Designing a minibinder for a Lachnospiraceae phosphohydrolase

The target is a phosphohydrolase, or possibly one domain of it, from a Lachnospiraceae bacterium. The site is a charged patch of helices and loops, which our 73-residue minibinder meets with two helices.

Target sequence: MATYLKTYSGLKLDPVHPEEKDICIRDIAHALSLVCRGNGQTTHFYSVGQHCLNCEREAFTRGYDKRIRLACLLHDAAEAYMSDLIRPIKVMMPEYSVMESRLLNVIFNKYGLSDLSEEEWKLVKEIDDVLLEVDLAELLKEPAPEHGYRCLKWPDISFRPFTEVEEAYIKKAEELGVLAE

Starting binder: LEHLKGMSRVKQIKALRAPGMKGFEQLKEELTAEFKAAGLSERERKEKLDEELDPHMQGVSDDVNAKLDEINA

Co-folded model of the target and the binder:
């Protein structure tokens, strides 16, 4: 039995010791467009890929540079290979978080983001948190935030076929300097 | 641009984007008032604002990226 994940494009990723050669943007875009957010409990299918596109659009609207925009697009890219594990469970599994961070670092290294500063990460995390408020209120029917929504650009949280999301994700990555492989 | 050398990249970004963000906020306010006067709903206004503001932000983005490249070349 194989000790690796066979990816969509036919690469073989070792999830314990991930390597840049086994990562490509086509696999990330394809898988993220099919990984649901909220463990499928949202009102309709809303993928991690669509969420990352919305984060990038918010970074763009905030006037952030290509590095921060690309970091927003890729901030959940490890979930293309590990899925989106809900936080109440993830916090009970520290080895999962270690492996997830290791994989994300390999992905960031491949795409020129190895030197992303803590300040830059804070901007990415702020955008992620801002858009999470929308997800919780609009897709999971929690109360809207009392302070109002903090996004400058309303995210596209409508249903999108995964092939549209996959195509948009690849095109955005290319726009931000990721070379097609 | 010389005065930005030596700052962290985030501080450079915030300084470089500031004029464009002021223009964005002003344009957004003007268009919102125009669309309200035209009777557009909040949802309709958000959609039309996106169409009008995206070209402005593209210019801001291009300018910020070009200047960051110049500062940190």
């Amino acid at each position: 039995m194989a000790t690796y994940l066979k990816t969509y494009s036919g690469l073989k990723l070792d999830p314990v010791h991930p390597e840049e050669k086994d990562i490509c943007i086509r696999d990330i875009a394809h898988a993220l467009s099919l990984v649901c957010r909220g463990n499928g409990q949202t009102t309709h299918f809303y993928s991690v890929g669509q969420h990352c596109l919305n984060c990038e659009r918010e970074a763009f609207t905030r006037g952030y540079d290509k590095r921060i925009r690309l970091a927003c697009l890729l901030h959940d890219a490890a979930e293309a290979y590990m899925s989106d594990l809900i936080r109440p469970i993830k916090v009970m599994m520290p080895e999962y978080s270690v492996m997830e961070s290791r994989l994300l670092n390999v992905i960031f290294n491949k795409y020129g983001l190895s030197d992303l500063s803590e300040e830059e990460w804070k901007l990415v995390k702020e955008i992620d948190d801002v858009l999470l408020e929308v997800d919780l209120a609009e897709l999971l029917k929690e109360p809207a935030p009392e302070h109002g929504y903090r996004c400058l650009k309303w995210p596209d949280i409508s249903f999108r076929p995964f092939t549209e999301v996959e195509e948009a994700y690849i095109k955005k990555a290319e726009e931000l300097g990721v070379l097609a492989e | 641009l010389e005065h930005l050398k030596g700052m962290s990249r985030v501080k450079q970004i915030k300084a470089l984007r500031a004029p464009g963000m002021k223009g964005f906020e002003q344009l957004k306010e003007e268009l919102t008032a125009e669309f309200k006067a035209a009777g557009l709903s909040e949802r309709e206004r958000k959609e039309k604002l996106d169409e009008e503001l995206d070209p402005h932000m593209q210019g801001v983005s291009d300018d910020v990226n070009a200047k960051l490249d110049e500062i940190n070349a």

None of these binders has been made or assayed, so all structures and outcomes are computed. Each variant swaps binder residues in the template, the best design so far.

1. Q: Glutamate goes in place of Asp50, which salt-bridges target Arg57 and Lys153, and tyrosine in place of Leu68, which rests on target Asp65. Which way does predicted binding move? A: Sharply downward. No reliable pose emerges, and either swap could be responsible.

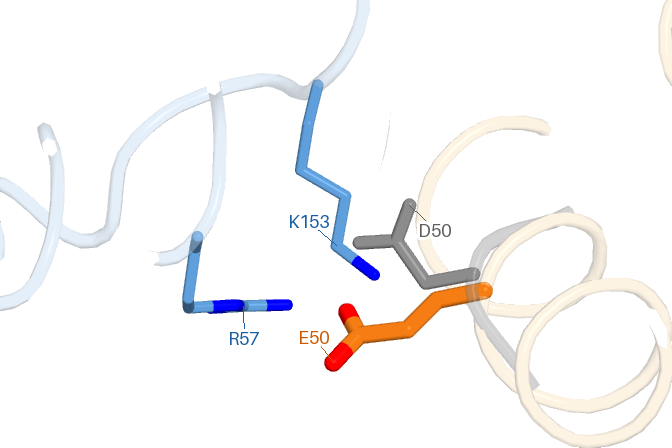
Glutamate in place of Asp50, overlaid on the template's pose near target Arg57 and Lys153, with the old side chain gray, the new orange and target residues blue. The close-ups each come from a single predicted structure, whose polar contacts are dashed; the text goes by what most predictions agree on, which may be fewer bonds.

2. Q: Met57 lies against target Phe60 and Thr61. Is any benefit predicted from phenylalanine in its place? A: None; it's a major liability. The binder finds no convincing placement, perhaps because a rigid ring fits poorly where flexible methionine sits.

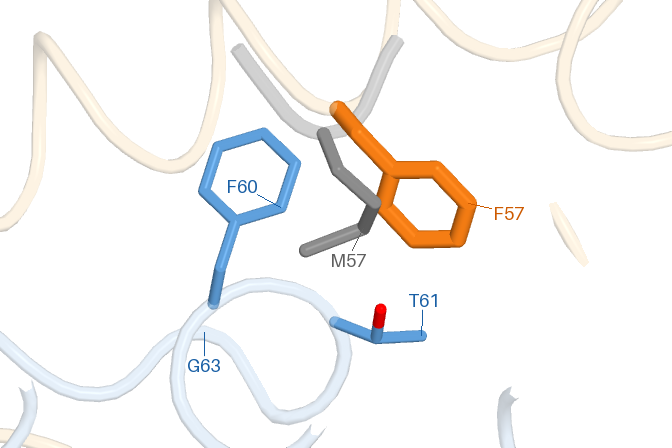
Phenylalanine in place of Met57, overlaid on the template's pose near target Phe60 and Thr61.

3. Q: Is predicted binding weaker or stronger with isoleucine in place of Phe24, which contacts target Thr61? A: Much weaker. The pose becomes uncertain; a shorter, branched side chain may not reach the target.

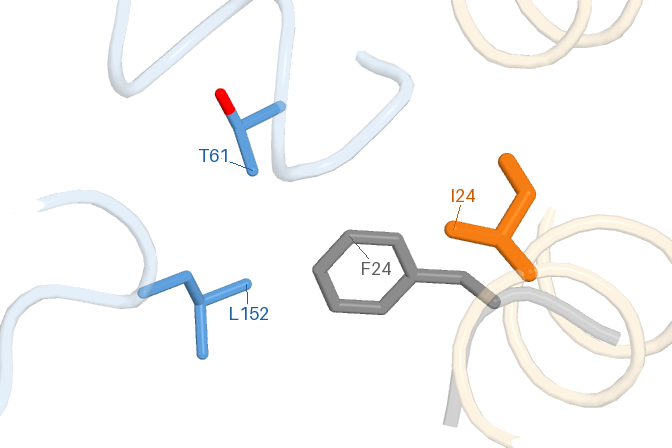
Isoleucine in place of Phe24, with target Thr61 and Leu152.

4. Q: Arg9 salt-bridges target Asp65 and Glu120, while Ile13 nestles against target Tyr64 and Asp65. What's the verdict on glutamine in place of Arg9 and glutamate in place of Ile13? A: Far looser predicted binding, with no dependable pose. Removing a positive charge and adding a negative one probably both suit this acidic spot badly.

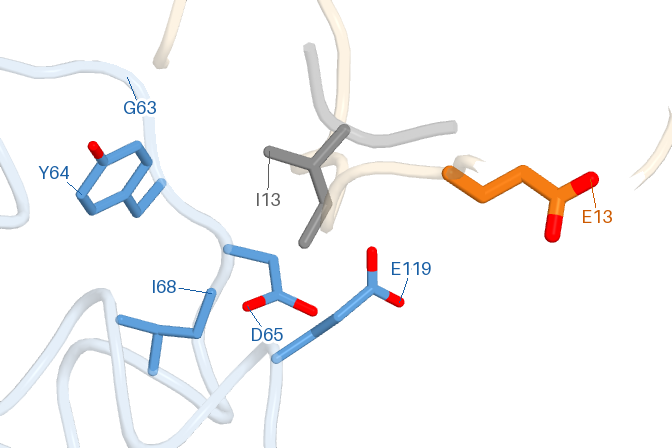
Glutamate in place of Ile13, overlaid on the template's pose near target Tyr64, Asp65 and Glu119.

5. Q: Valine goes in place of Arg17, which hydrogen-bonds to the target's Arg62 backbone, and tyrosine in place of Ser61, which hydrogen-bonds to target Arg69. Where does predicted binding head? A: Steeply downward, and the placement is unresolved. Valine's side chain cannot hydrogen-bond, and tyrosine may be too bulky.

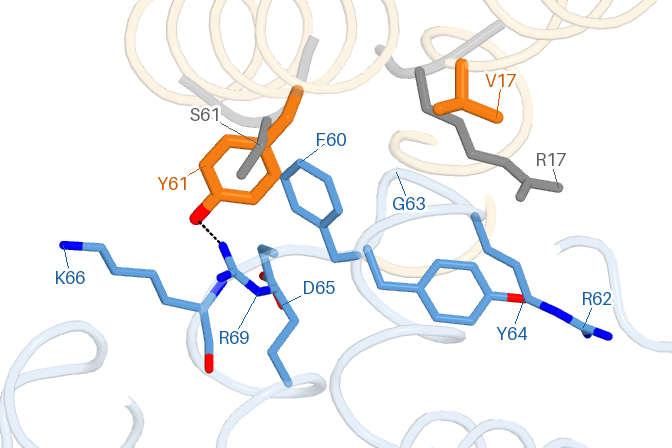
Valine in place of Arg17 and tyrosine in place of Ser61, with target Phe60, Arg62 and Arg69.

6. Q: Is there any benefit from arginine in place of Phe24, the ring against target Thr61? A: Yes, a predicted benefit. Arg24 hydrogen-bonds to the target's Leu152 backbone, although binder Asp50 loses its salt bridge to target Arg57. Arginine's long reach and polar tip likely suit this loop. This variant becomes the template.

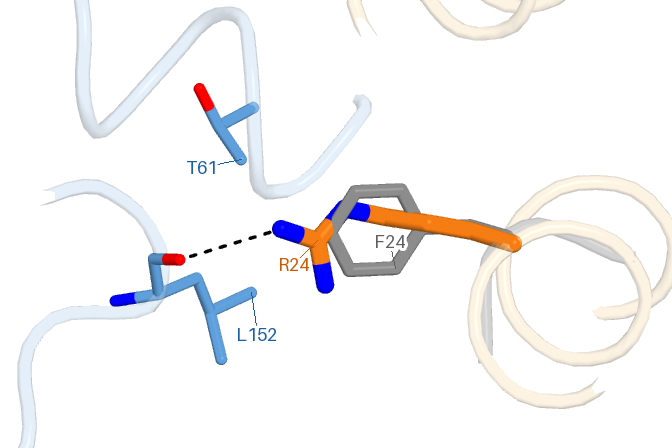
Arginine in place of Phe24, with target Thr61 and Leu152.

7. Q: Asparagine goes in place of Arg9, the partner of target Asp65 and Glu120, and serine in place of Met57, which covers target Phe60 and Thr61. Weaker or stronger? A: Much weaker, by prediction, with no settled pose. Lost charge pairing, lost hydrophobic contact or both could explain it.

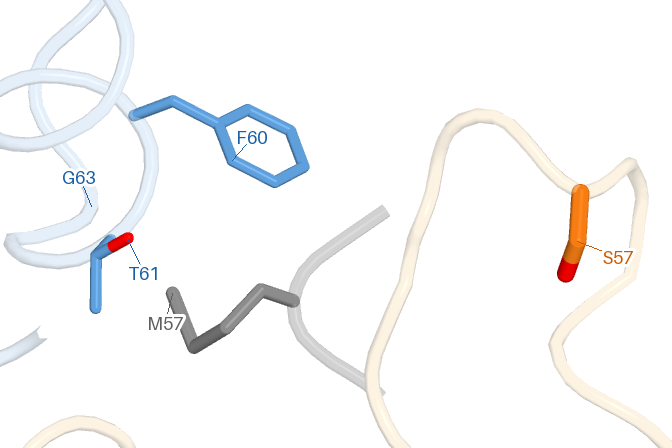
Serine in place of Met57, overlaid on the template's pose near target Phe60 and Thr61.

8. Q: Arg17 bonds to the target's Arg62 backbone and leans on Gly63 and Tyr64. With leucine in its place, is predicted binding tighter, looser or the same? A: Far looser. No trustworthy pose appears, suggesting that a greasy side chain cannot stand in for arginine's reach and hydrogen bond.

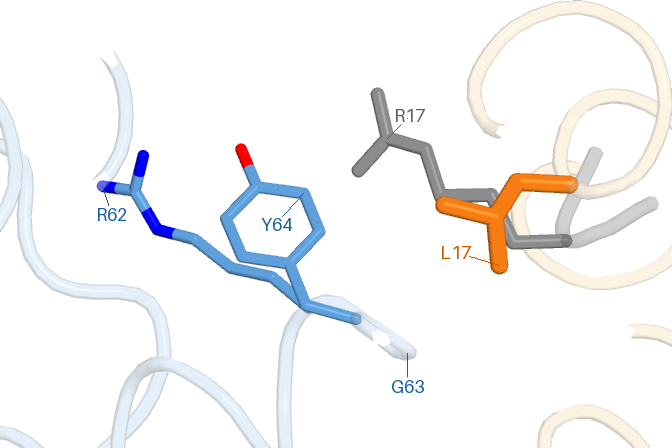
Leucine in place of Arg17, with target Arg62, Gly63 and Tyr64.

9. Q: Neither Gln26 nor Glu51 steadily touches the target. With lysine in place of each, which way does predicted binding go? A: Upward. Neither lysine makes steady contact either, so the contacts don't explain the gain. Both swaps join the template.

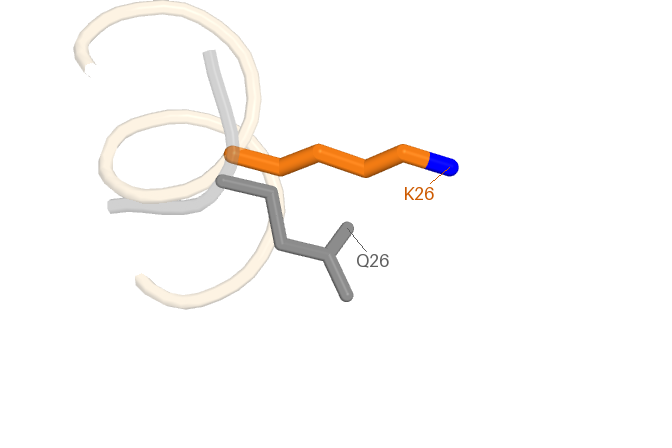
Lysine in place of Gln26, with no target residue near enough to draw.

10. Q: Is any benefit expected from proline in place of Ile13, which sits on target Tyr64 and Asp65, plus leucine in place of Asp54, which pairs with target Lys153? A: None; the pair is a serious liability, leaving the pose in doubt. Proline may distort the first helix, and leucine cannot form a salt bridge.

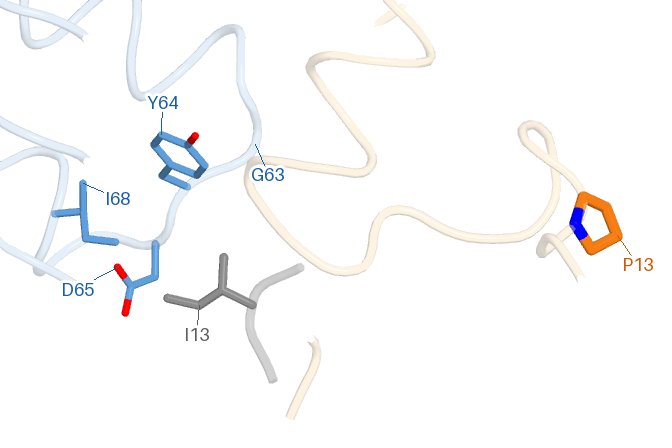
Proline in place of Ile13, overlaid on the template's pose near target Tyr64 and Asp65.

11. Q: Ile13 touches target Tyr64 and Asp65, and Leu68 also touches that aspartate. Weaker or stronger with leucine in place of Ile13 and tyrosine in place of Leu68? A: Much weaker in the model. Leu13 only grazes target Asp65, and Tyr68 makes no lasting contact. Binder Val10 loses target Leu123, and binder Ser61 loses target Phe60 and Arg69. One or both new shapes seem to unsettle the fit.

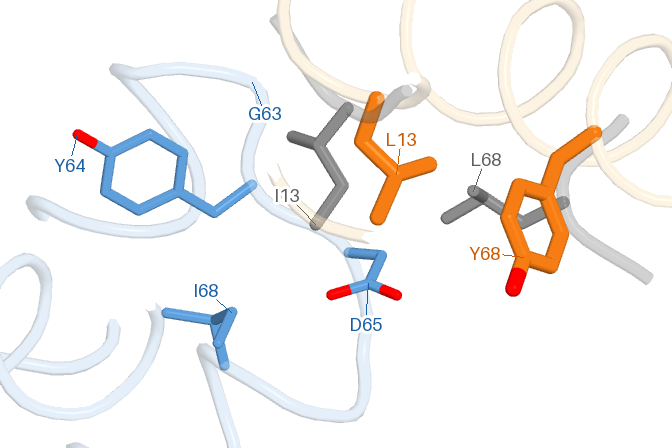
Leucine in place of Ile13 and tyrosine in place of Leu68, with target Tyr64 and Asp65.

12. Q: Valine goes in place of Arg9, which bridges target Asp65 and Glu120, and glutamine in place of Arg24, which bonds to the target's Leu152 backbone. What's the verdict? A: Far looser predicted binding, without a credible pose. Both arginines' polar contacts are at stake, so the blame can't be divided.

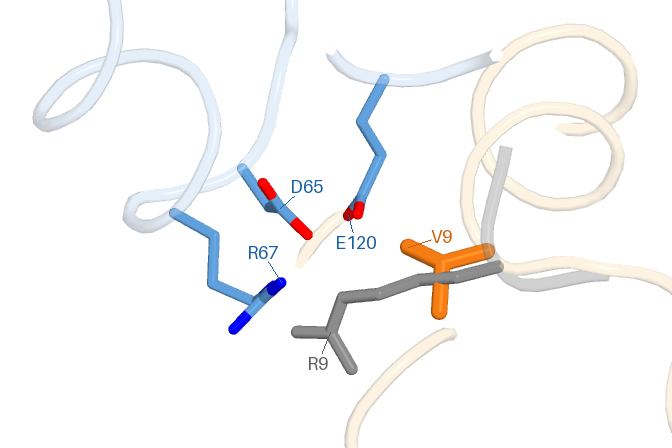
Valine in place of Arg9, with target Asp65, Arg67 and Glu120.

13. Q: Glutamine goes in place of Arg17, which bonds to the target's Arg62 backbone, and arginine in place of Lys67, which has no steady contact. Does predicted binding rise or fall? A: It falls. Gln17 hydrogen-bonds to the backbone of target Arg62 and Gly63 but loses contact with Tyr64, and binder Arg67 stays unengaged. Keeping a backbone bond may be why the drop is smaller than with leucine.

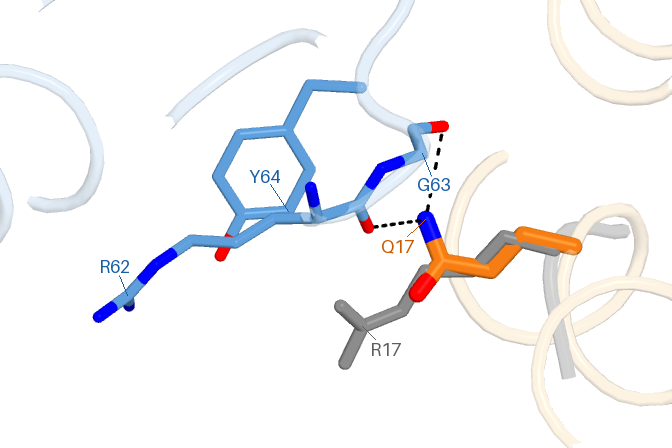
Glutamine in place of Arg17, with target Arg62, Gly63 and Tyr64.

14. Q: Any benefit from alanine in place of Pro55, which has no steady target contact, and methionine in place of Leu68, which rests on target Asp65? A: Yes, a predicted gain. Ala55 stays clear of the target, and Met68 only brushes target Asp65. Binder Val64 now meets that aspartate, binder Asp69 salt-bridges target Lys66, and binder Arg9 settles against target Glu120, though binder Arg17 leaves target Tyr64. Removing proline may let the second helix seat better, but neither swap is tested alone. Both enter the template.

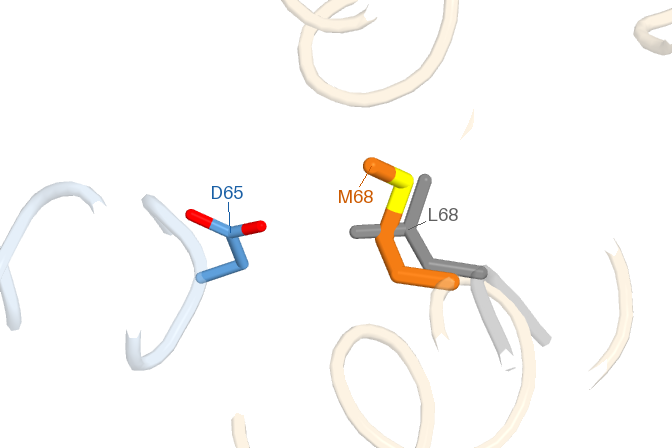
Methionine in place of Leu68, with target Asp65.

15. Q: Asparagine goes in place of Arg9, which pairs with target Asp65 and Glu120, and isoleucine in place of Ser61, which touches target Phe60 and bonds to Arg69. Weaker or stronger? A: Predicted to be much weaker. Asn9 makes no steady contact. Ile61 lies against target Phe60 and Gly63 without serine's hydrogen bond, and binder Asn65 loses its bond to the target's Lys66 backbone. The added packing apparently cannot repay the polar losses.

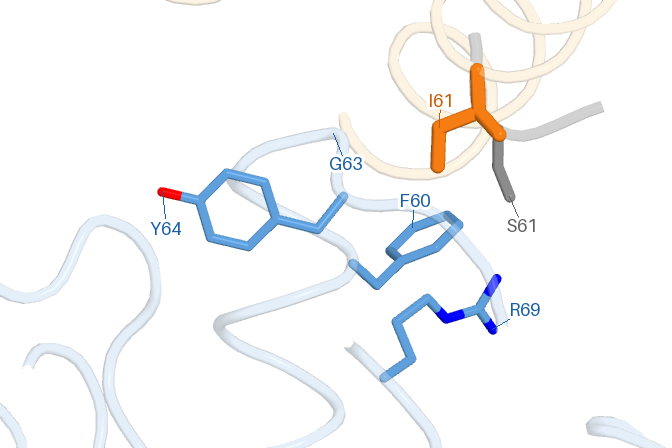
Isoleucine in place of Ser61, with target Phe60, Gly63 and Arg69.

16. Q: Val10 sits against target Glu119, Glu120 and Leu123, and binder Asn65 bonds to the target's Lys66 backbone. Tighter or looser with lysine in place of Val10 and arginine in place of Asn65? A: Far looser, by prediction, with no clear pose. Lysine may crowd valine's niche, or arginine may be repelled by target Lys66 and Arg69.

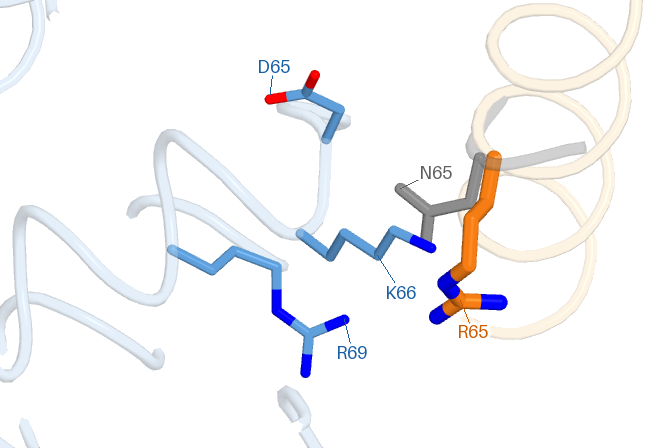
Arginine in place of Asn65, overlaid on the template's pose near target Asp65, Lys66 and Arg69.

17. Q: Arg17 bonds to the target's Arg62 backbone and touches Gly63. With tyrosine in its place, which way does predicted binding shift? A: Sharply downward. The ring lies on target Gly63 and Tyr64, but the hydrogen bond is gone. Binder Ile13 also loses target Tyr64, and binder Arg24 its bond to target Leu152. Packing again seems a poor substitute for the backbone bond.

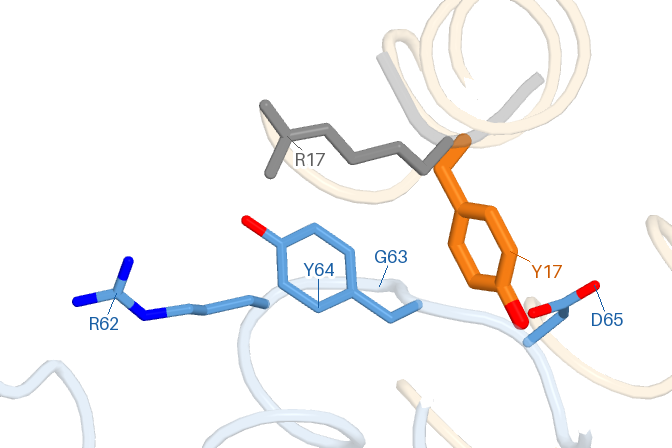
Tyrosine in place of Arg17, with target Arg62, Gly63 and Tyr64.

18. Q: Lys14 only skims target Leu123. Is any benefit predicted from proline in its place? A: None; it's a large liability. Pro14 has no steady contact and the pose shifts, separating binder Val10, Arg24 and Asp69 from target Leu123, Leu152 and Lys66, respectively. Proline probably disrupts the first helix.

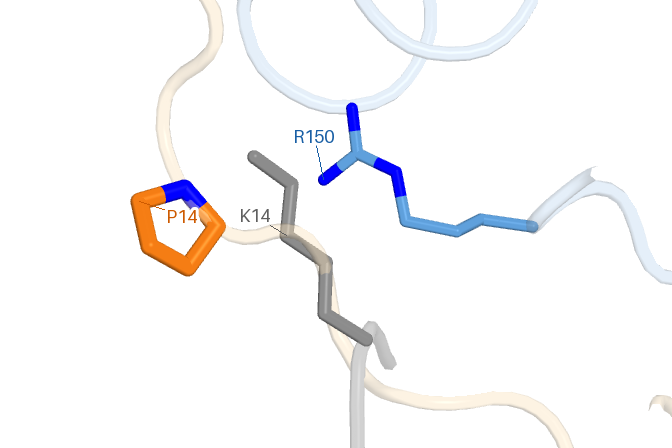
Proline in place of Lys14, with the old binder overlaid on the new pose and target Arg150 drawn.

The best design is variant 14, which carries Arg24, Lys26, Lys51, Ala55 and Met68. It is predicted to bind far better than the starting binder, with a confidently modelled interface.

Final binder: LEHLKGMSRVKQIKALRAPGMKGREKLKEELTAEFKAAGLSERERKEKLDKELDAHMQGVSDDVNAKMDEINA

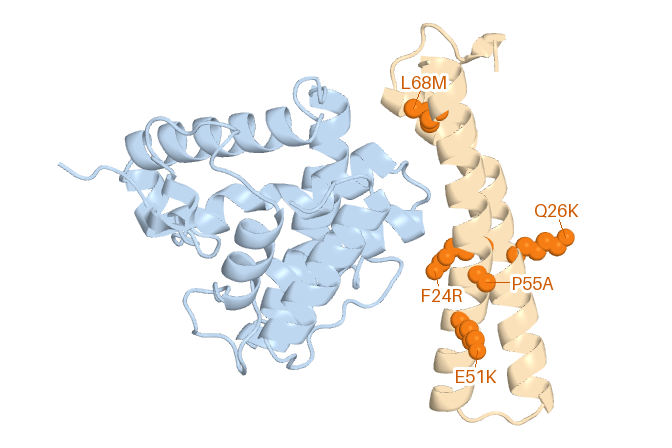
The final complex, with the target pale blue, the binder pale orange and side chains changed from the start as orange spheres.

So what does this target want? On the binder's first helix, the predictions favor Arg9 between target Asp65 and Glu120, compact hydrophobic Val10 and Ile13 against target Leu123 and Tyr64, and long hydrogen-bond donors, Arg17 and Arg24, reaching the backbone of target Arg62 and Leu152. On the second, they favor flexible Met57 against target Phe60, small polar Ser61 and Asn65 bonding to target Arg69 and Lys66, and acidic Asp54 and Asp69 facing target Lys153 and Lys66. Single swaps support the choices at 17, 24 and 57; the rest is inferred from paired swaps and modelled contacts.

The predictions argue against adding prolines to the first helix, trading hydrogen bonds or salt bridges for hydrophobic packing, and putting aromatic rings at binder positions 17 or 57, and possibly at 61 or 68.